# Nanobody edits at a helical site on a kinesin light chain

The target was a kinesin light chain, or possibly one domain of it, from Rotaria magnacalcarata. The site lay on its helices, where a hydrophobic patch was bordered by acidic and basic side chains. All structures and outcomes here were computed rather than measured, so each statement about binding is a prediction from a modeled interface.

Target sequence: MLNKCLETQKRSLPDDHPSLVATYSHITLGLSKLHRYSEAFDIGMKALDIATKQLGDEHEQTCYLRAMLKLIADQMELH

Starting nanobody: QVQLQESGGGLVQPGGSLRLSCAASGTSFEIRSMGWYRQAPGKERELVASITGSGDTIYAESVEGRFTISRDNVKNTLYLQMNSLKPEDTAMYYCRDRDSDSWGQGTQVTVSS

Backbone model:
Amino acid sequence: MLNKCLETQKRSLPDDHPSLVATYSHITLGLSKLHRYSEAFDIGMKALDIATKQLGDEHEQTCYLRAMLKLIADQMELH
Amino acid sequence: QVQLQESGGGLVQPGGSLRLSCAASGTSFEIRSMGWYRQAPGKERELVASITGSGDTIYAESVEGRFTISRDNVKNTLYLQMNSLKPEDTAMYYCRDRDSDSWGQGTQVTVSS
């Protein structure tokens, strides 16, 4: 699944993706760059849920989110 | 609004298994984004596993391959199957509903010979 997701990222997938997924993905990345990992993870999980429902679990954006959230989870510190 | 109650903790030997349960109740039975967290004495609370409303899962590296998060939407219950338990898994385990930012009271898991 993960390898297929990464390879899918290299190809053009259907470009029909909702602006909410893009918006939440941007916020997730921004918070992660600010080292606000717990907040990033929470928003990112919301984005992943929407992406799976609206785009499908193999869509390029869904695969990207899943990979990003795994990295954020590995970096998370909860206080 | 959402109320969470964990159960299934206990004392287990290294290499053993436990299954934690988290019963959720409240004003909504919608599919929820939920997770399991743990806190060992003197340490910060950390993510263990998370699941979206649609069923996608994310695991902390330290538990991947050993723990499985799942849920039963009919019973409104979240599960954590813990296999190949190690002493470092000893902690209080908390269930969280991410949508309402609600936490349970926790259930203790102790892995010791």
């Amino acid at each position: 699944m993960l390898n297929k997701c990464l390879e899918t990222q290299k190809r053009s997938l259907p470009d029909d993706h909702p602006s909410l997924v893009a918006t939440y993905s941007h916020i997730t990345l921004g918070l992660s760059k600010l080292h606000r990992y717990s907040e990033a993870f929470d928003i990112g999980m919301k984005a992943l849920d929407i992406a799976t429902k609206q785009l499908g679990d193999e869509h390029e954006q869904t695969c990207y989110l899943r990979a990003m959230l795994k990295l954020i989870a590995d970096q998370m510190e909860l206080h | 609004q959402v109320q969470l109650q964990e159960s299934g903790g206990g004392l287990v030997q290294p290499g053993g298994s436990l299954r934690l349960s988290c019963a959720a109740s409240g004003t909504s039975f919608e599919i929820r984004s939920m997770g399991w967290y743990r806190q060992a004495p003197g340490k910060e609370r950390e993510l263990v596993a998370s699941i979206t409303g649609s069923g996608d899962t994310i695991y902390a590296e330290s538990v991947e391959g050993r723990f499985t998060i799942s849920r039963d939407n009919v019973k409104n219950t979240l599960y954590l199957q813990m296999n190949s338990l190690k002493p470092e898994d000893t902690a209080m385990y908390y269930c969280r509903d991410r949508d309402s930012d609600s936490w349970g009271q926790g259930t203790q898991v102790t892995v010791s010979s």

Residues were numbered sequentially along each chain, not by an antibody scheme. Every edit was made in the binder, and each candidate was built from the running best and compared with it.

At the start, binder L47, S50, T52 and I58 covered the patch around target F41, M45 and L48. The CDR2 turn made polar contacts with target D49, T52 and R66, while binder R96 and R98 in CDR3 paired with target D42.

## CDR2 and CDR3 on the helical face

The first candidate combined S50W and R98Y and was predicted to diminish binding greatly. Binder S50 and R98 had both rested on target F41 and M45, and R98 had formed a salt bridge with target D42. No reliable pose emerged for the candidate. Two aromatic rings may have crowded the same surface, but their effects could not be separated.

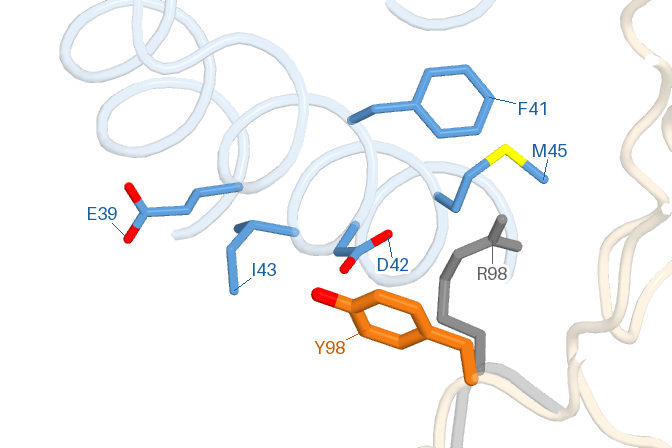
R98Y on the earlier design's pose near target F41, D42 and M45, with the old side chain gray, the new one orange and target residues blue. Only one of the repeated predictions is pictured each time, with dashes for its possible hydrogen bonds; the description keeps to bonds found in a majority of the models.

S54K with D56H was predicted to diminish binding. Binder S54 had hydrogen-bonded to target D49 and lain against target T52 and K53, while D56 had bridged to target R66. The new complex could not be modeled with confidence. A lysine beside target K53 might have been repelled, and histidine might have fitted poorly at 56.

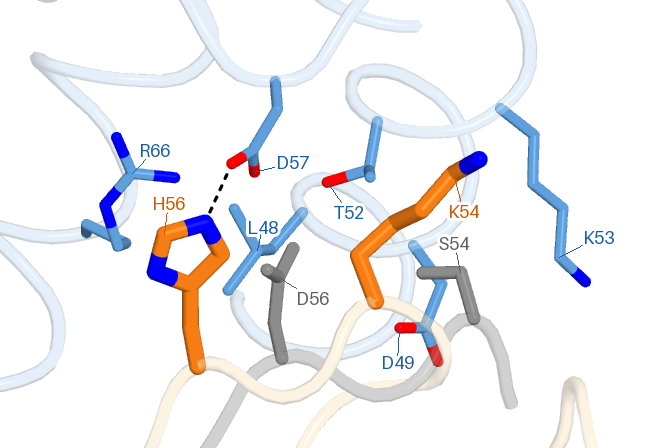
D56H and S54K with target L48, D49, T52, K53 and R66.

Binding was also predicted to diminish with G53P and I58L. The backbone of binder G53 had hydrogen-bonded to target D49, and I58 had leaned on target F41, R66 and L69. The candidate's placement was uncertain. Proline lacks an amide hydrogen and restricts a turn, whereas leucine branches differently from isoleucine, so either could have been responsible.

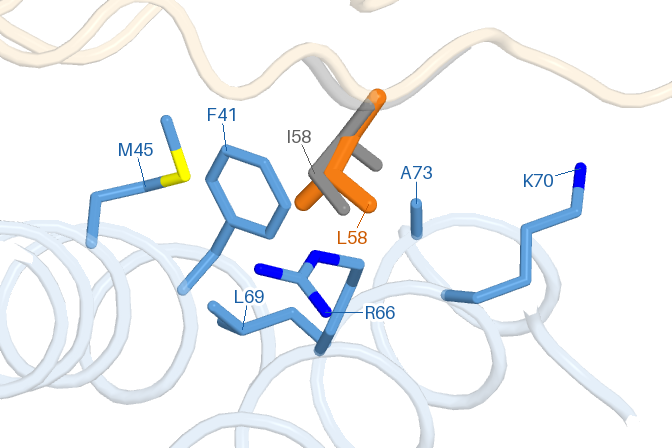
I58L laid onto the earlier design's pose among target F41, M45, R66 and L69.

For S50L with I51F, the prediction was greatly diminished binding. Binder S50 had sat directly against target F41 and M45, but I51 had only grazed M45. With no dependable pose, the cause remained open. Leucine may have needed too much room, or phenylalanine may have disturbed the nanobody's own packing.

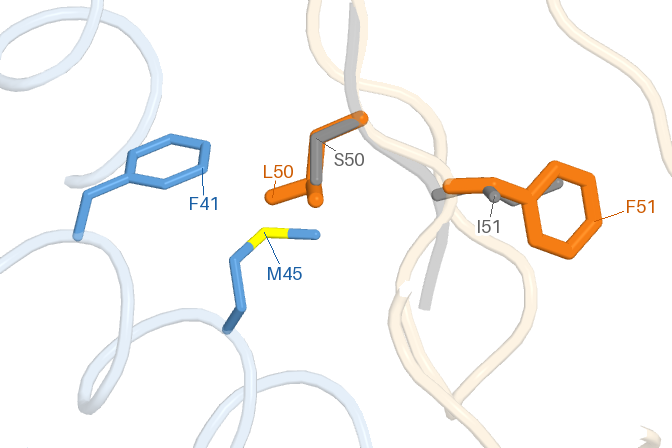
S50L and I51F laid onto the earlier design's pose beside target F41 and M45.

D56V alone was predicted to leave binding essentially unchanged. Aspartate had touched target L48, hydrogen-bonded to target T52 and formed the salt bridge with target R66. Valine gave up the polar bonds and packed against L48 and T52, while binder A60 gained contact with target E77. The salt bridge thus appeared replaceable, perhaps because exposed charges interact almost as well with water. The edit was not retained.

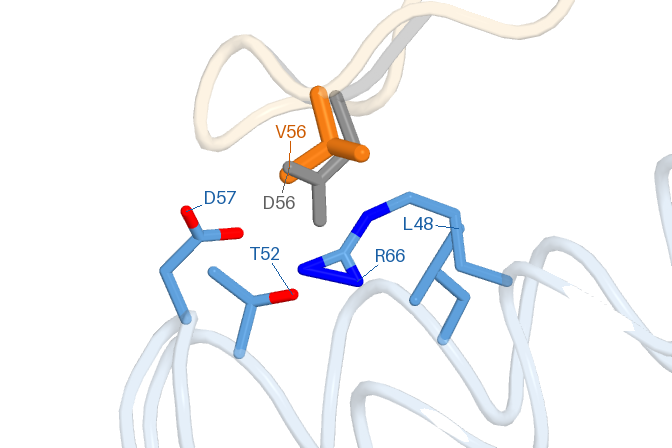
D56V with target L48, T52, D57 and R66.

Pairing S50Q with R98I was predicted to diminish binding sharply. Isoleucine could not reproduce the salt bridge from binder R98 to target D42, and glutamine placed a longer polar group where S50 had met target F41 and M45. The model offered no trustworthy pose to distinguish these effects. The starting design remained the running best.

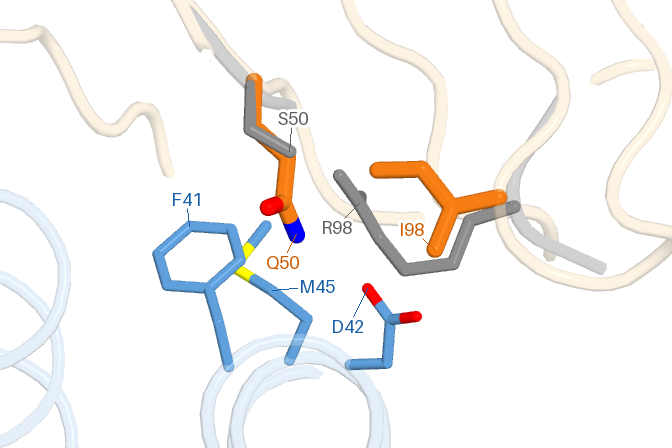
R98I and S50Q laid onto the earlier design's pose near target F41, D42 and M45.

## CDR1 and the surroundings of target M45

S33I together with Y59M was predicted to boost binding greatly, and this candidate became the running best. Binder S33 in CDR1 had scarcely reached target M45, whereas isoleucine packed against target M45, K46 and D49. Methionine at 59, like the tyrosine before it, only brushed target K70. The added nonpolar contact at 33 was the likelier explanation, although neither edit was tested alone.

Nearby contacts also changed. Binder I58 reached target M45, E61 formed a salt bridge with target K70, and R98 hydrogen-bonded to the backbone of target D42. Binder T52, S54 and R98 lost their packing against target M45, K53 and F41, respectively.

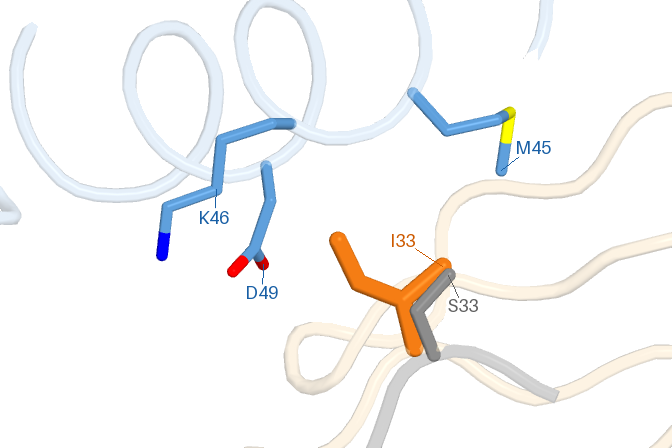
S33I beside target M45, K46 and D49.

R98L was predicted to diminish binding. Arginine had lain against target D42 and bonded to its backbone. In the candidate the nanobody shifted, placing leucine against target A67, K70 and L71 with a backbone hydrogen bond to K70, and binder E61 lost its salt bridge to that lysine. In this background, arginine may have helped hold the original orientation.

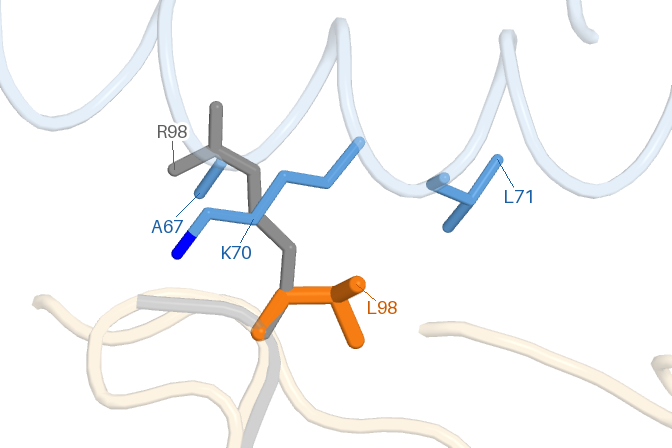
R98L near target A67, K70 and L71, with the old binder laid onto the new pose.

A large drop in binding was predicted for I31W with I51W. Binder I31 had made only glancing contact with target D49 and K53, as had I51 with target M45. The candidate found no convincing pose. Those marginal contacts did not explain the result, though two tryptophans could have distorted the loops.

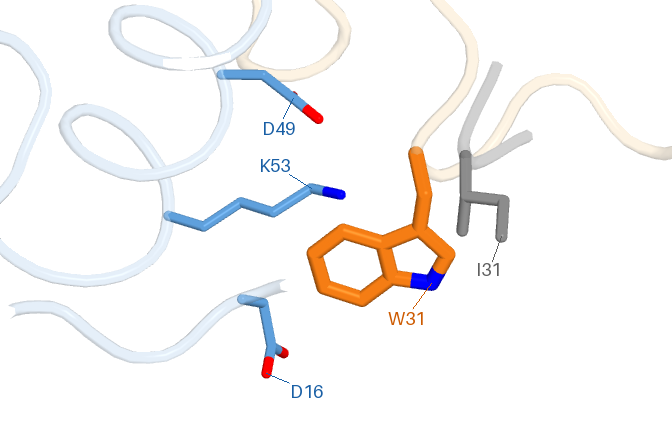
I31W laid onto the earlier design's pose near target D16, D49 and K53.

The next candidate, I33E with I58L, was predicted to diminish binding severely. Binder I33 had covered target M45, K46 and D49, and I58 had nestled among target F41, M45, L48, R66 and L69. No pose was well supported. Glutamate would have brought charge against the methionine and close to the aspartate, while leucine may have fitted its pocket less well.

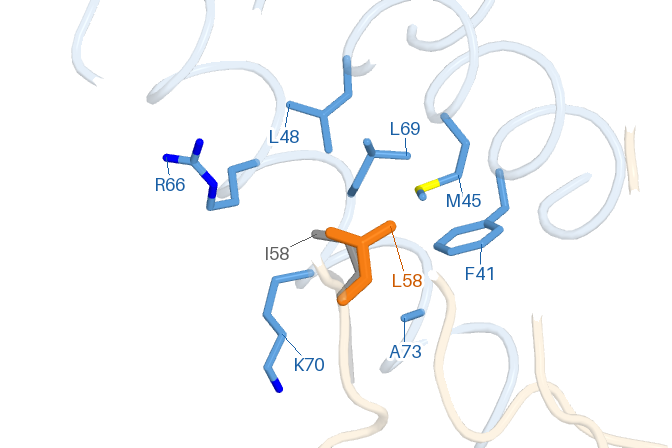
I58L laid onto the earlier design's pose among target F41, M45, L48, R66 and L69.

I51V and I58T together were predicted to diminish binding greatly. Binder I51 had hardly touched the target, whereas I58 had occupied the middle of the patch. Threonine is smaller and more polar, and plausibly covered target F41, L48 and L69 poorly. The pose was unresolved, however, and a contribution from valine could not be excluded.

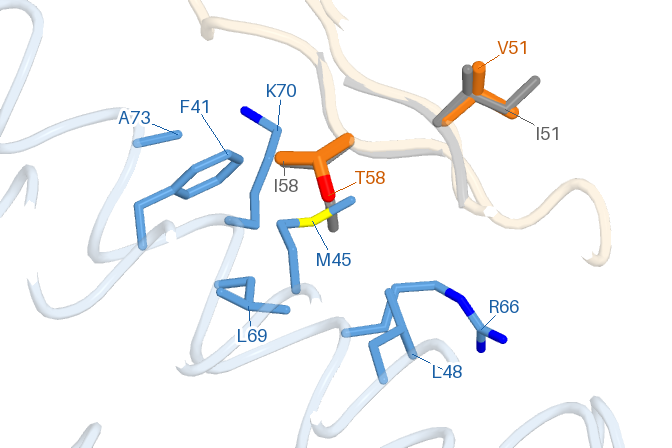
I58T and I51V laid onto the earlier design's pose near target F41, M45, L48 and L69.

On its own, I33L was predicted to diminish binding substantially. Leucine met the same target residues as isoleucine: M45, K46 and D49. Binder S54 moved its packing from target T52 to K53. Binder R98 regained target F41 and traded its backbone hydrogen bond to target D42 for a salt bridge. These exchanges did not account for so large a loss, which suggested that the precise shape of isoleucine mattered.

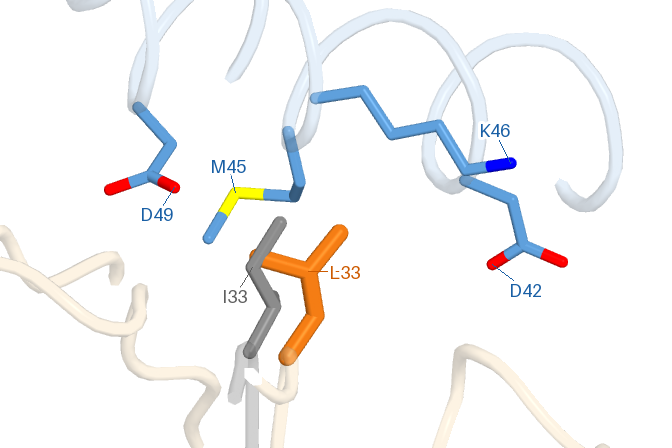
I33L with target D42, M45, K46 and D49.

## The CDR2 turn and the hydrophobic patch

Combining D56A with R98L was predicted to boost binding, making this the running best. Alanine kept the contact with target L48. It gave up the aspartate's bonds to target T52 and R66, but also removed a negative charge close to target D57. Leucine at 98 now packed against target F41, D42 and M45, while binder G53 lost its backbone hydrogen bond to target D49.

Relief of repulsion and better cover of the patch may both have helped. Because R98L alone had been unfavorable and D56A was never tested alone, the gain could be assigned only to the pair.

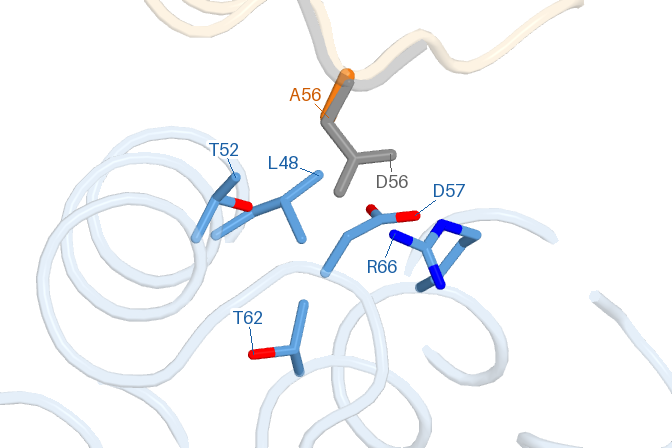
D56A with target L48, T52, D57 and R66.

With S50Y, binding was predicted to diminish greatly. Tyrosine touched target F41 and M45, as serine had. Binder M59 gained a backbone hydrogen bond to target K70 and L98 reached target K46, but binder T52 lost contact with target L48. The ring may have wedged the surfaces apart. Limited room at 50 would also fit the earlier candidates carrying tryptophan, leucine or glutamine there.

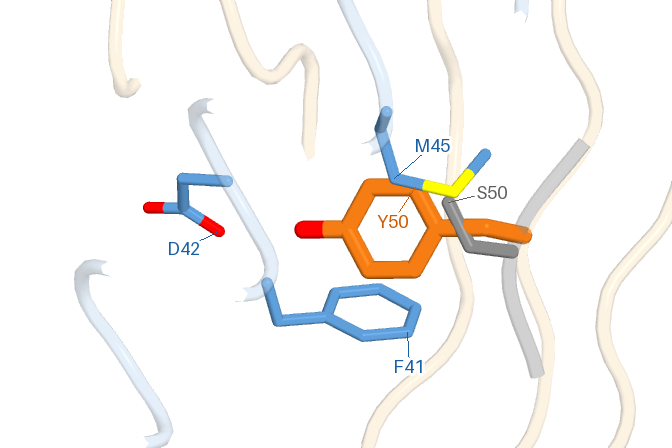
S50Y beside target F41, D42 and M45.

I33L combined with A56W was predicted to diminish binding steeply. Binder I33 had rested on target M45 and K46, and A56 on target L48, but the candidate could not be placed reliably. Since I33L alone had already caused a large predicted loss, the result said little about tryptophan at 56.

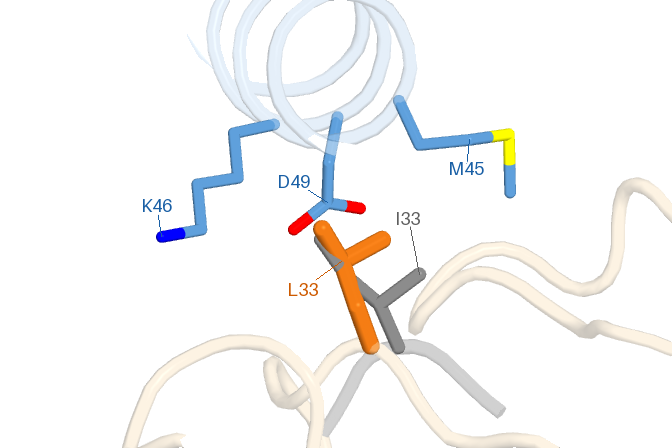
I33L with target M45, K46 and D49.

The single edit G53S was predicted to boost binding and was carried into the running best. Glycine had by then kept only faint contact with target D49. Serine restored the backbone hydrogen bond to D49 and added hydrogen bonds to target D49 and K53. Its small hydroxyl, able both to donate and to accept, appeared well suited to these neighboring opposite charges.

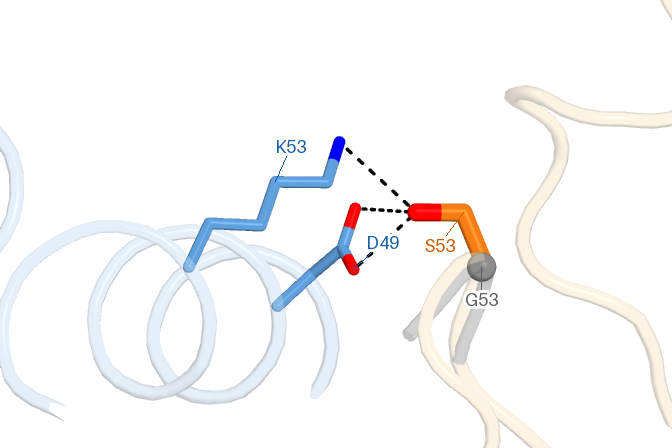
G53S with target D49 and K53.

## The margins of the interface

E30S with S100G was predicted to diminish binding. Neither binder position, in CDR1 and CDR3 respectively, held a persistent contact with the target before or after the change. Direct contacts therefore offered no explanation, and an effect on loop shape or overall charge was only a possibility.

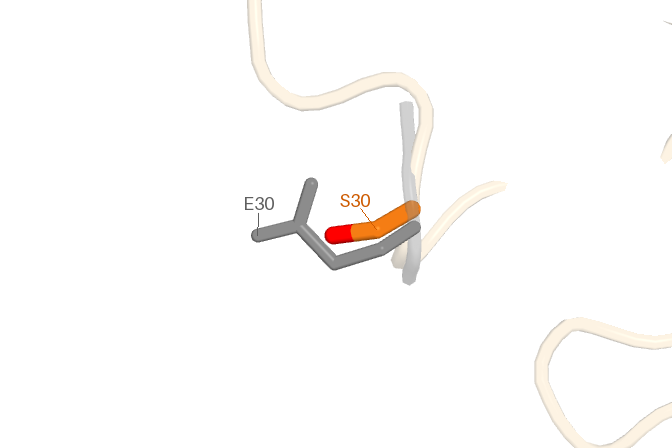
E30S, with no target residue close enough to be drawn.

For S100G alone, predicted binding stayed about level, and the edit was not kept. The position remained clear of the target, although binder L47 lost its contact with target A73. This suggested that the preceding loss had come from E30S or from the two edits acting together.

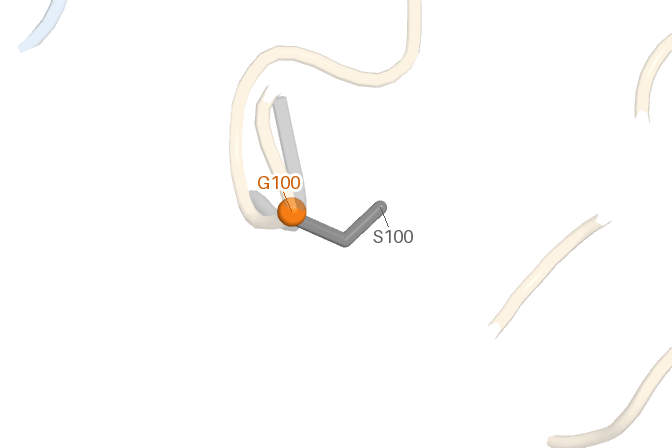
S100G, with no target residue near enough to appear.

S53V with R96Y was predicted to diminish binding greatly. Valine kept the backbone hydrogen bond to target D49 but lacked the serine hydroxyl that had bonded to target D49 and K53. Tyrosine only skimmed target D42, where binder R96 had formed a salt bridge. Binder T52 and S54 gained hydrogen bonds to target D49, while A60 and S62 lost their contacts with target E77. Each edit removed a polar interaction, and either could have contributed.

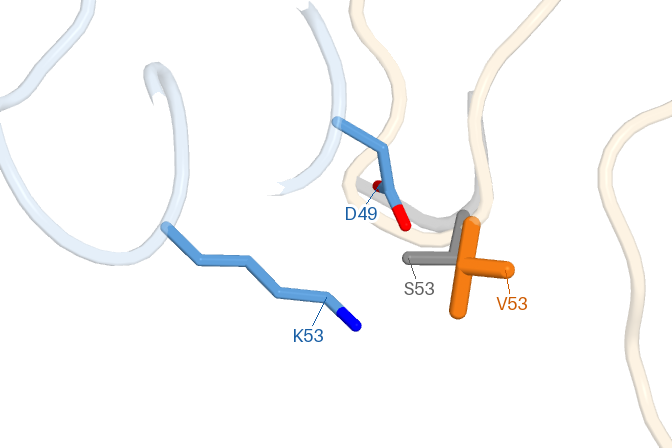
S53V beside target D49 and K53.

## The complete interface

The best design overall carried S33I, G53S, D56A, Y59M and R98L. It was predicted to bind far better than the starting nanobody, and its interface was modeled with confidence.

Final nanobody: QVQLQESGGGLVQPGGSLRLSCAASGTSFEIRIMGWYRQAPGKERELVASITSSGATIMAESVEGRFTISRDNVKNTLYLQMNSLKPEDTAMYYCRDLDSDSWGQGTQVTVSS

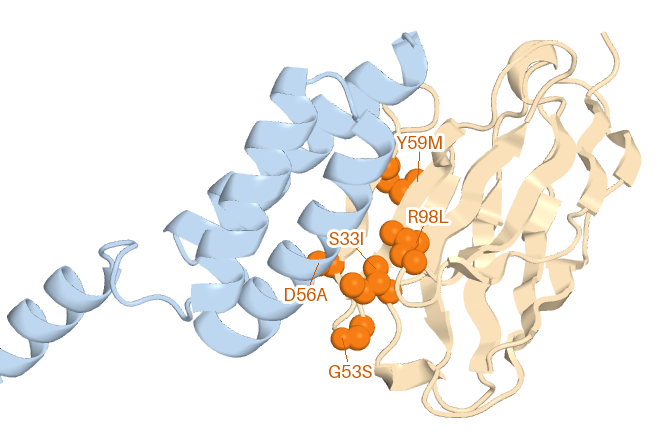
The whole final complex, with the target pale blue, the binder pale orange and side chains that differ from the start as orange spheres.

## What the target wants from a binder

The predictions favored closely fitted nonpolar cover of target F41, M45 and L48, supplied by binder I33, L47, I58 and L98 around a small serine at 50. Isoleucine at 33 was strongly preferred to leucine. Keeping isoleucine at 51 and 58 also looked prudent, although both were changed only alongside other edits. Position 56 accepted a compact, uncharged side chain, and leucine at 98 was favored only together with alanine there.

Around this center, the models favored a small hydroxyl at binder 53 for target D49 and K53. The best design also retained binder R96 against target D42, E61 and E64 against target K70, and S62 against target E77, though none of these was tested alone.

The predictions argued most clearly against bulk at 50 and against treating leucine and isoleucine as interchangeable at 33. More tentatively, they discouraged charge at 33, proline or valine at 53, large aromatics at 31 and 51, and loss of the arginine at 96 or the glutamate at 30.